The starting design was a 75-residue, three-helix minibinder against the invasion associated locus B protein of Alphaproteobacteria.

Target sequence: MHVNGHALRRLASCIGLGLYHSTALAQVAELQPTEEVFSDWRVLCQSAAQSTVCQMVQSVAVREDGPPVFLLSVSTDEDTGQSYAVMTVPVGVYLAPGIELNVDKRRPFKVLYEVCDQLGCHAGFRMDGDVLSAFRKGLEVRVRVWTARDKAVDFPVSLYGFTAAYERLS

Starting design: SEERAKMYARAAFGQLAQRTNAHRAKVAEAGGESDEDKATRESLIAETETMLPILEKHGMKKYYEVALAHYKALQ

Computed backbone of the complex, before any changes:
Amino acid sequence: MHVNGHALRRLASCIGLGLYHSTALAQVAELQPTEEVFSDWRVLCQSAAQSTVCQMVQSVAVREDGPPVFLLSVSTDEDTGQSYAVMTVPVGVYLAPGIELNVDKRRPFKVLYEVCDQLGCHAGFRMDGDVLSAFRKGLEVRVRVWTARDKAVDFPVSLYGFTAAYERLS
Amino acid sequence: SEERAKMYARAAFGQLAQRTNAHRAKVAEAGGESDEDKATRESLIAETETMLPILEKHGMKKYYEVALAHYKALQ
């Protein structure tokens, strides 16, 4: 939570009329990204003026501050209420089969890539209905990414904390 | 669709935000910024700036601009 505005007003008063906009720098500091941890999931929120957007993420990376080899983000569209999952992998993977997901021992499903940019190649699906139920009840998602026509790698994604993080998004 | 494109932009924010938070934690634990840490910070800022036009197309630029200003100010 930000510092009470009393201190900020004193700074503006002491320096005079042209410093009304100095509160914009203080608001930038007060609007910094937030992070809450729910077991293996993180909820990241960002505010801008009168709105806040949040998402929950889990990633696999060689370095914590480096680009991930796999990222799964879940967020909810504030206008429609529809939740989406977005998976990101590095550029250079074999795109044609998409990404295969397998929640515990349920039937696997595939998600096709839709766009690549400088952060990776992205594949998304609606997080609702039976898929959402599986994620909330499940223990682990096995994610399969093809690196060549006949080669794939698997990444486990923990669902520990998924429901708590998901409820925090709203 | 526009809705899905907005969600992709939000995921891009999530990746950059997570990496930036991890970097800040690493630097704080070390008690300062090494030459390698400084290069990492500059790379994260550059990656974020490169994504701004794409994010603007999908209505997410304002959130990234605030976060980016914050990341620059904390170094």
């Amino acid at each position: 939570m930000h510092v009470n505005g009393h201190a900020l007003r004193r700074l503006a008063s002491c320096i005079g009329l042209g410093l009304y906009h100095s509160t914009a720098l203080a608001q930038v500091a007060e609007l910094q990204p937030t992070e809450e941890v729910f077991s293996d999931w993180r909820v990241l929120c960002q505010s801008a003026a009168q709105s806040t957007v949040c998402q929950m993420v889990q990633s696999v990376a060689v370095r914590e501050d480096g680009p991930p080899v796999f990222l799964l983000s879940v967020s909810t569209d504030e206008d429609t209420g529809q939740s989406y999952a977005v998976m990101t992998v590095p550029v250079g993977v074999y795109l044609a089969p998409g990404i295969e997901l397998n929640v515990d021992k349920r039937r696997p499903f595939k998600v096709l890539y839709e766009v690549c940019d400088q952060l990776g190649c992205h594949a998304g699906f609606r997080m609702d209905g039976d898929v959402l139920s599986a994620f909330r009840k499940g223990l682990e998602v096995r994610v399969r990414v093809w690196t060549a026509r006949d080669k794939a790698v698997d990444f486990p994604v923990s669902l520990y904390g998924f429901t708590a993080a998901y409820e925090r998004l709203s | 669709s526009e809705e899905r494109a907005k969600m992709y932009a939000r995921a891009a924010f999530g990746q950059l935000a997570q990496r930036t938070n991890a970097h800040r934690a690493k630097v704080a634990e070390a008690g300062g910024e090494s030459d390698e840490d400084k290069a990492t910070r500059e790379s994260l800022i550059a990656e974020t700036e490169t994504m701004l036009p794409i994010l603007e197309k999908h209505g997410m630029k304002k959130y990234y601009e605030v976060a980016l200003a914050h990341y620059k100010a904390l170094q």

Every structure and outcome here reflects a computed view of the interface, not a laboratory measurement.

Helix 1 of the binder lay across the target's strands. Its Tyr8 nestled among target Val86, Glu114, Val115 and His122 through Gly124, while its Met7 and Ala11 also met Val86. Binder Arg4 formed a salt bridge with target Glu114, and binder Lys6 paired with target Asp77 and Asp79. From helix 3, Tyr63 rested against the target stretch between Gln46 and Val53. This design was the first baseline, and swaps were carried forward only when a step improved on the baseline.

## Step 1: Y8Q+K26Y

Predicted binding by the Y8Q+K26Y variant trailed far behind that of the baseline. Binder Tyr8 had hydrogen-bonded to target Glu114 and the Gly124 backbone. Glutamine kept only the Val115 contact and bonded to target Asp117 instead. The pose shifted, and binder Arg4 lost its salt bridge. Position 26 stayed off the interface, so losing the aromatic ring was the likelier cause.

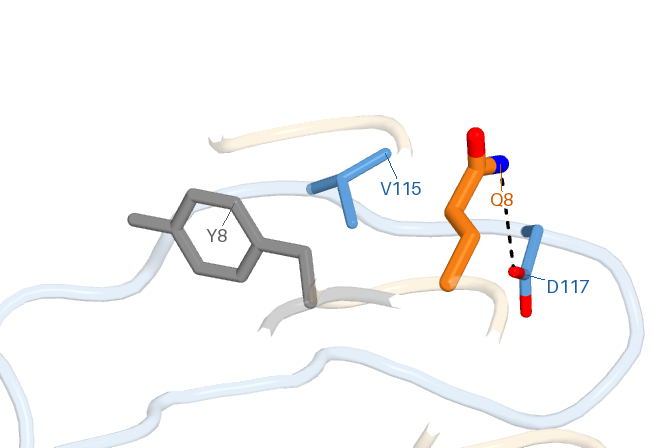
Y8Q near target Val115 and Asp117, with the old binder overlaid on the new pose, the old side chain gray, the new one orange and target residues blue. In every panel, a dashed line is a polar contact in that particular model; some don't hold up in repeat predictions, and the text doesn't count them.

## Step 2: F13H+K26Q+A67S

For F13H+K26Q+A67S, the computed call was no real difference. Histidine preserved binder Phe13's contact with target Gln46 and added Val53, suggesting that another flat ring could serve there. Binder Ser67 only grazed Gln46, as alanine had, and Gln26 made no lasting contact.

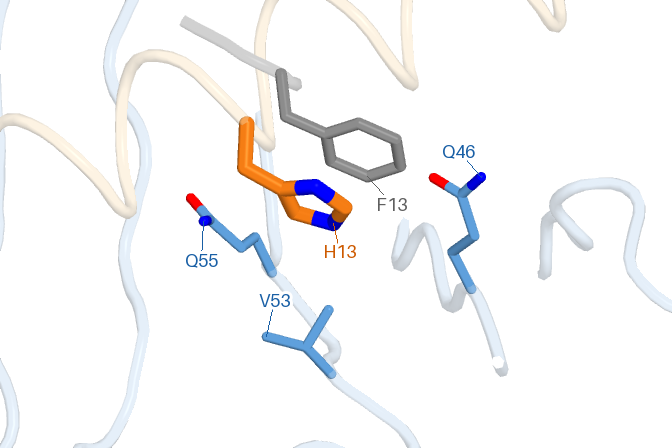
F13H with target Gln46, Val53 and Gln55.

## Step 3: Y8H+K62N+A67N

With Y8H+K62N+A67N, the modelled association with the target seemed to deteriorate sharply. Binder His8 kept the hydrogen bond to target Glu114 but no longer reached Ala123 or Gly124. Binder Asn62 nearly let go of target Ala48, and Asn67 met target Pro33. Histidine may have been too short to replace tyrosine, though the swaps were not separated.

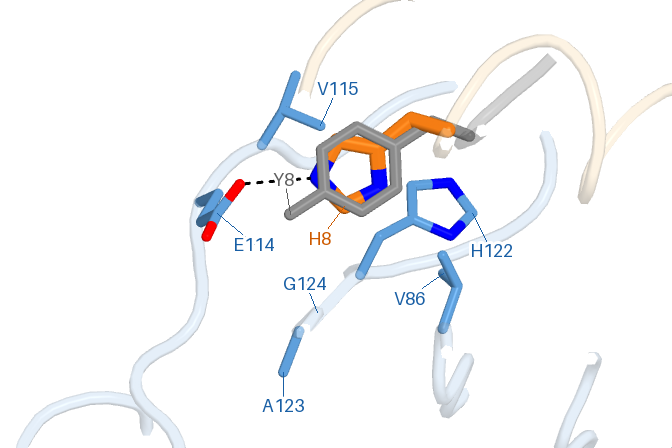
Y8H among target Val86, Glu114, Val115 and His122 through Gly124.

## Step 4: M7V+H70S

The binder with M7V+H70S was predicted to roughly match the baseline. Its shorter Val7 held target Tyr84 but lost Val86, and its Ser70 traded histidine's hydrogen bond to target Gln32 for contact with Leu31. New polar links, from binder Lys6 to target Glu78 and from binder Arg19 to the target backbone, may have compensated.

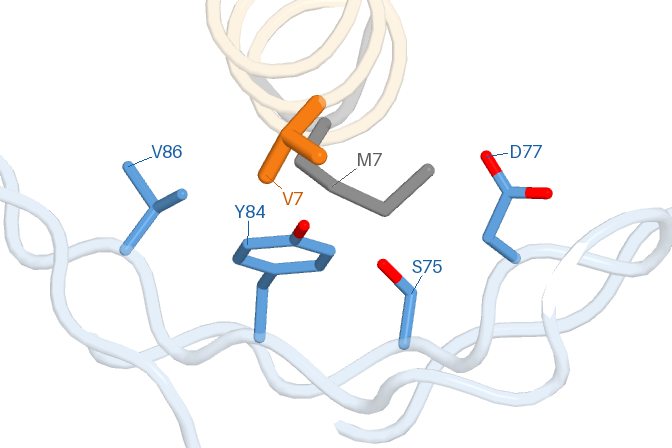
M7V beside target Ser75, Asp77, Tyr84 and Val86.

## Step 5: K6L+F13S+K62M

With K6L+F13S+K62M, the design likely ranked below the baseline in predicted binding. Uncharged Leu6 gave up the salt bridges to target Asp77 and Asp79. Binder Ser13 exchanged the ring's contact with target Gln46 for a hydrogen bond to Gln55, while Met62 stayed against target Ala48. Either the lost charge or the lost ring could have been responsible.

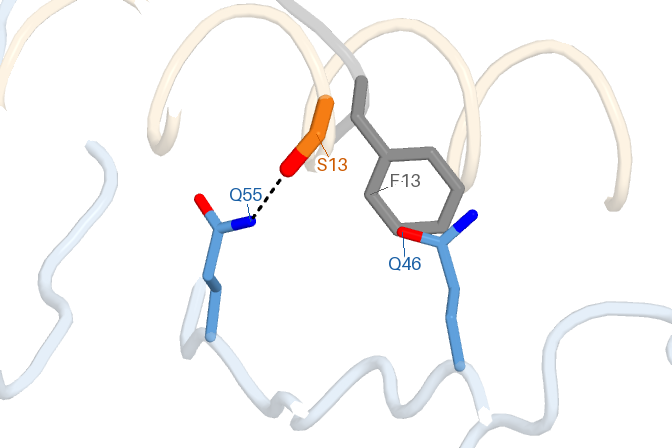
F13S with target Gln46 and Gln55.

## Step 6: M7I+E36L+Y63F

Computed binding by the M7I+E36L+Y63F variant fell short of the baseline's. Binder Phe63 retained tyrosine's neighbours and added target Thr52, while Leu36 sat outside the interface. Binder Ile7 lost target Val86, but valine had done so in step 4 without a net penalty, so the contacts gave no clear explanation.

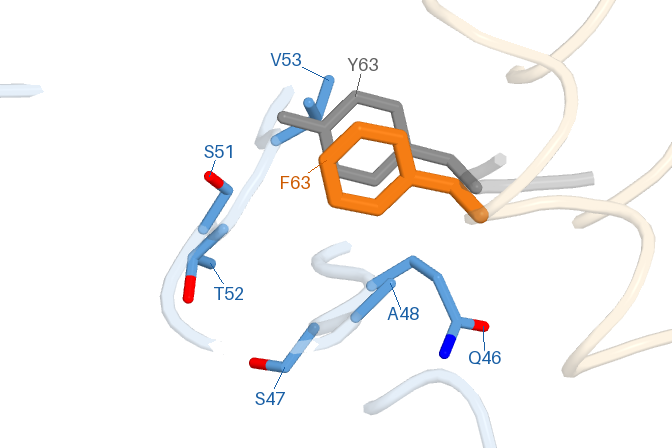
Y63F against target Gln46 through Ala48 and Ser51 through Val53.

## Step 7: K26W+T40N+Y63M

For K26W+T40N+Y63M, the prediction was weaker binding. Binder Met63 lost target Ser47 and gained Thr52, and neither Trp26 nor Asn40 engaged the target. Binder Lys62 also left target Ala48, and binder Glu47 approached the like-charged target Asp117. A flexible chain at position 63 may have supported this edge less well than a ring.

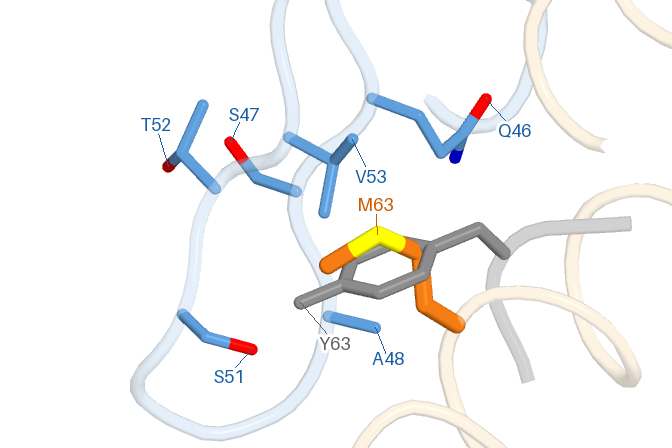
Y63M against target Gln46 through Ala48 and Ser51 through Val53.

## Step 8: F13Q+M51N+M60W

With F13Q+M51N+M60W, the predicted association seemed to weaken greatly. The binder could not be placed reliably, leaving its new contacts unknown. Previously, its Phe13 and Met60 had leaned on target Gln46 and Val53 respectively, and its Met51 had skimmed target Asp117 and Leu119. Removing hydrophobic side chains while adding a bulky tryptophan may have upset the fit.

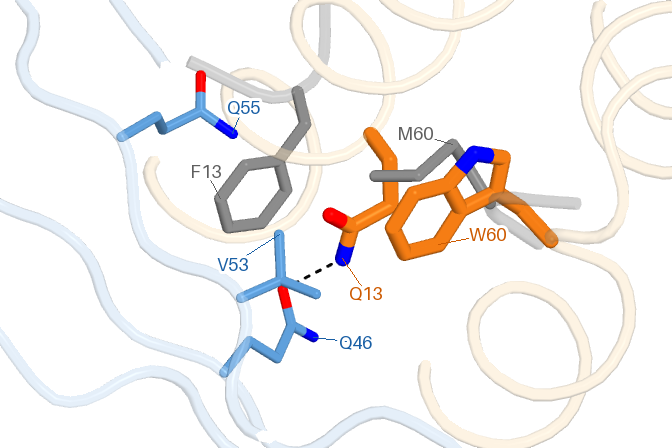
F13Q+M60W with target Gln46, Val53 and Gln55.

## Step 9: A22N+T50N

The binder with A22N+T50N was expected to perform about as well as the baseline. Where alanine had no lasting partner, Asn22 hydrogen-bonded to target Arg42 and the Glu64 backbone. Binder Asn50 stayed on target Gln118. Polar bonds at the rim compete with water and may have added little, especially with binder Asp37 now near the similarly acidic target Asp65.

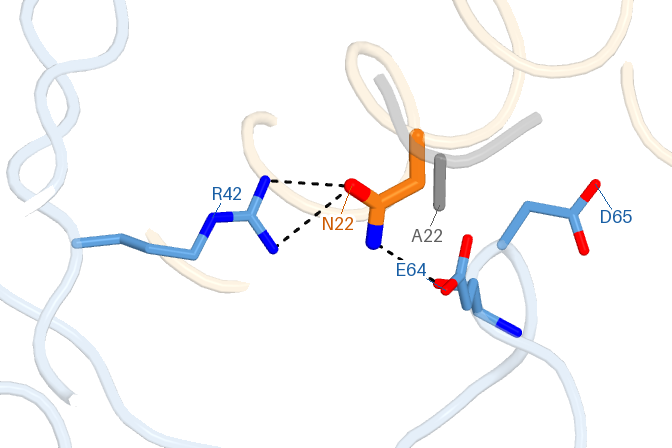
A22N with target Arg42, Glu64 and Asp65.

## Step 10: Q15Y+K26N

With Q15Y+K26N, the design likely fell below the baseline in modelled affinity. Binder Tyr15 kept glutamine's contacts with target Leu71 and Leu119 and added Pro68, while position 26 remained uninvolved. The wider contact brought no net benefit, and the reason for the drop was unclear.

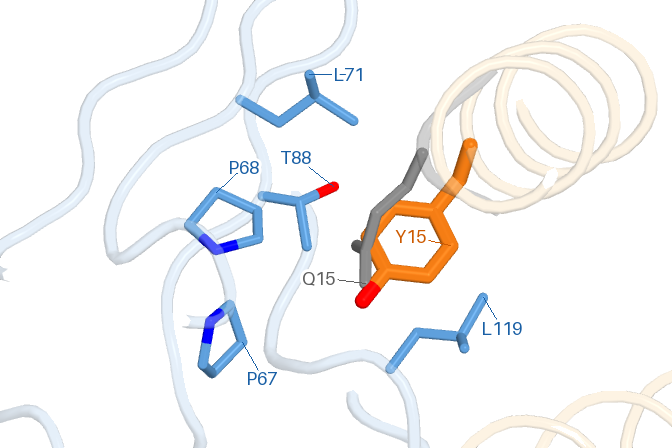
Q15Y near target Pro68, Leu71 and Leu119.

## Step 11: Q15M+T50I

Binding by the Q15M+T50I variant was predicted to trail that of the baseline. Binder Met15 touched target Thr88 as well as Leu71 and Leu119, and Ile50 kept threonine's place on target Gln118. Both swaps removed polar groups, but no lost contact accounted for the result.

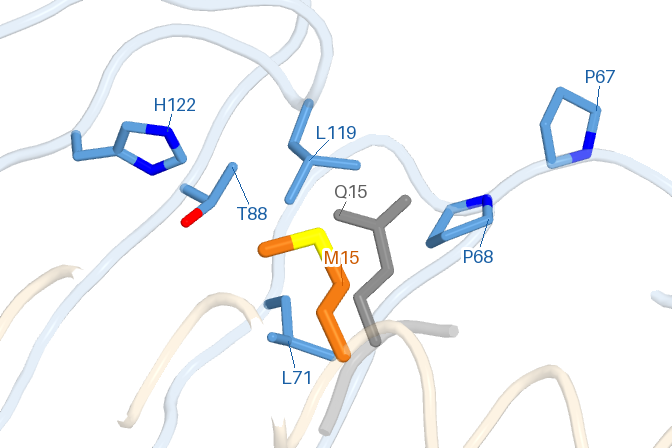
Q15M near target Leu71, Thr88, Leu119 and His122.

## Step 12: Q15M+N21W

For Q15M+N21W, the computed call was worse than the baseline. Binder Met15 met target Leu71 and Thr88 but left Leu119. Binder Trp21 spread over target Pro33, Thr34, Glu35 and Leu44, an area asparagine had only brushed. Sharing Q15M with step 11 made methionine a suspect, although it was never tried alone.

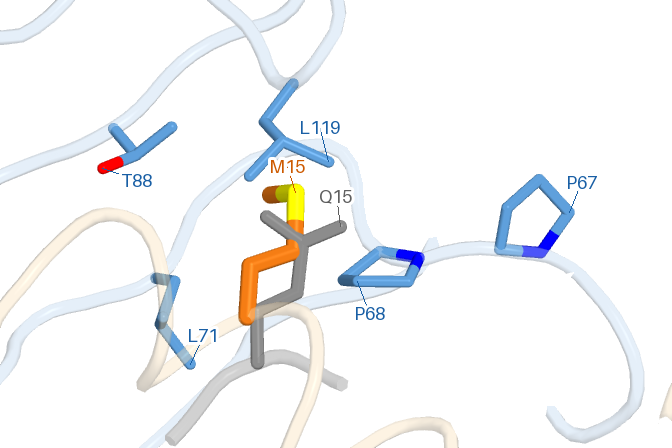
Q15M with target Pro67, Pro68, Leu71, Thr88 and Leu119.

## Step 13: A11S+H23K+E36W

With A11S+H23K+E36W, the modelled association appeared to deteriorate severely. Binder Ser11 still touched target Val86, and positions 23 and 36 stayed clear of the target, but binder Tyr63 lost target Gln46. Burying an unpartnered hydroxyl against valine may have been costly, though effects of the other swaps on the fold could not be excluded.

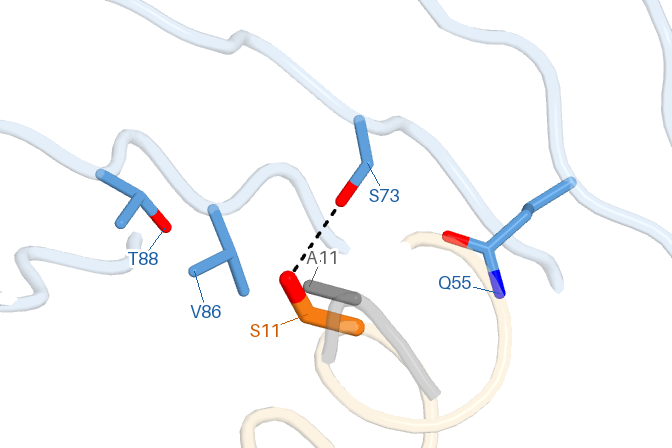
A11S facing target Gln55, Ser73, Val86 and Thr88.

## Step 14: E3V+A11L+Q15V

The binder with E3V+A11L+Q15V was predicted to outbind the baseline, and it became the new baseline. Its Leu11 reached beyond target Val86 to Val57, Leu71 and Ser73, plausibly filling a largely hydrophobic space that alanine had left open. Binder Val3 lay against target Asp77 and Tyr84 without glutamate's hydrogen bond, and Val15 kept only target Leu71. The pose shifted, costing binder Lys6 its salt bridges and Tyr8 its bond to target Gly124. No swap could be credited alone.

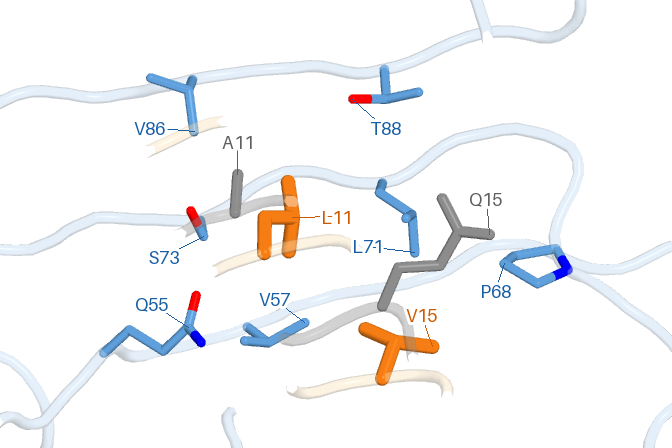
A11L+Q15V with target Val57, Leu71, Ser73 and Val86.

## Step 15: V3E+L11H

With V3E+L11H, the design likely ranked far below the new baseline in predicted binding. Binder His11 hydrogen-bonded to target Ser73 and Thr88 but lost Val57 and Leu71. The restored Glu3 bonded to target Tyr84 and paired with Arg126, and binder Lys6 regained its salt bridges as the pose moved. A decline despite these polar gains suggested that position 11 needed a nonpolar side chain, consistent with step 13.

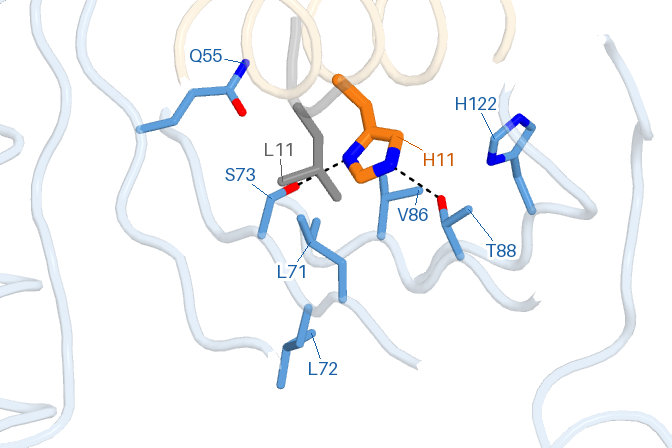
L11H among target Leu71, Ser73, Val86 and Thr88.

## Step 16: V15Q+E65Q

Predicted binding by the V15Q+E65Q variant surpassed that of the step 14 baseline, and both swaps were kept. The restored Gln15 touched target Leu119 rather than Leu71, and binder Gln65 settled against target Ser51, where glutamate had made no lasting contact. In the shifted pose, binder Lys6 recovered its salt bridges and Met7 reached target Gly124, while binder Val3 left target Asp77. Either swap, or the reseating itself, could have supplied the gain.

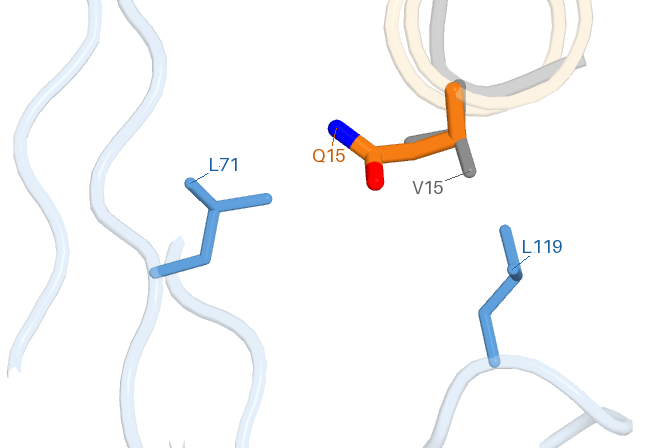
V15Q near target Leu71 and Leu119, with the old binder overlaid on the new pose.

## The final design and what the target wanted

The best design came from step 16 and differed from the start by E3V+A11L+E65Q. It was predicted to bind far better than the starting design, with a confidently modelled interface.

Final design: SEVRAKMYARLAFGQLAQRTNAHRAKVAEAGGESDEDKATRESLIAETETMLPILEKHGMKKYYQVALAHYKALQ

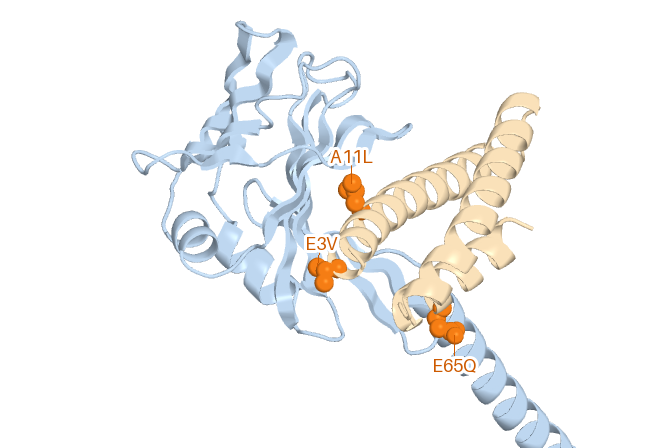
The whole final complex, with the target pale blue, the binder pale orange and side chains that differ from the start as orange spheres.

The predictions favored an interface carried by helix 1 and centred on target Val86. That meant tyrosine at binder position 8, long enough to hydrogen-bond to both target Glu114 and Gly124, and a nonpolar residue at 11, where leucine finished against target Val86 and His122. Around them, the best binder placed Val3 and Met7 on target Tyr84 and kept positive charges at 4 and 6, facing target Glu114, Asp77 and Asp79.

Farther out, the predictions favored glutamine at binder position 15, rings at 13 and 63 near target Val53, and possibly neutral glutamine at 65. They disfavored designs with a shorter side chain at 8, a polar one at 11, no ring at 13 or 63, or methionine or tyrosine at 15. Because every step combined swaps, these preferences remained inferences, and extra contacts alone were no reliable sign of better predicted binding.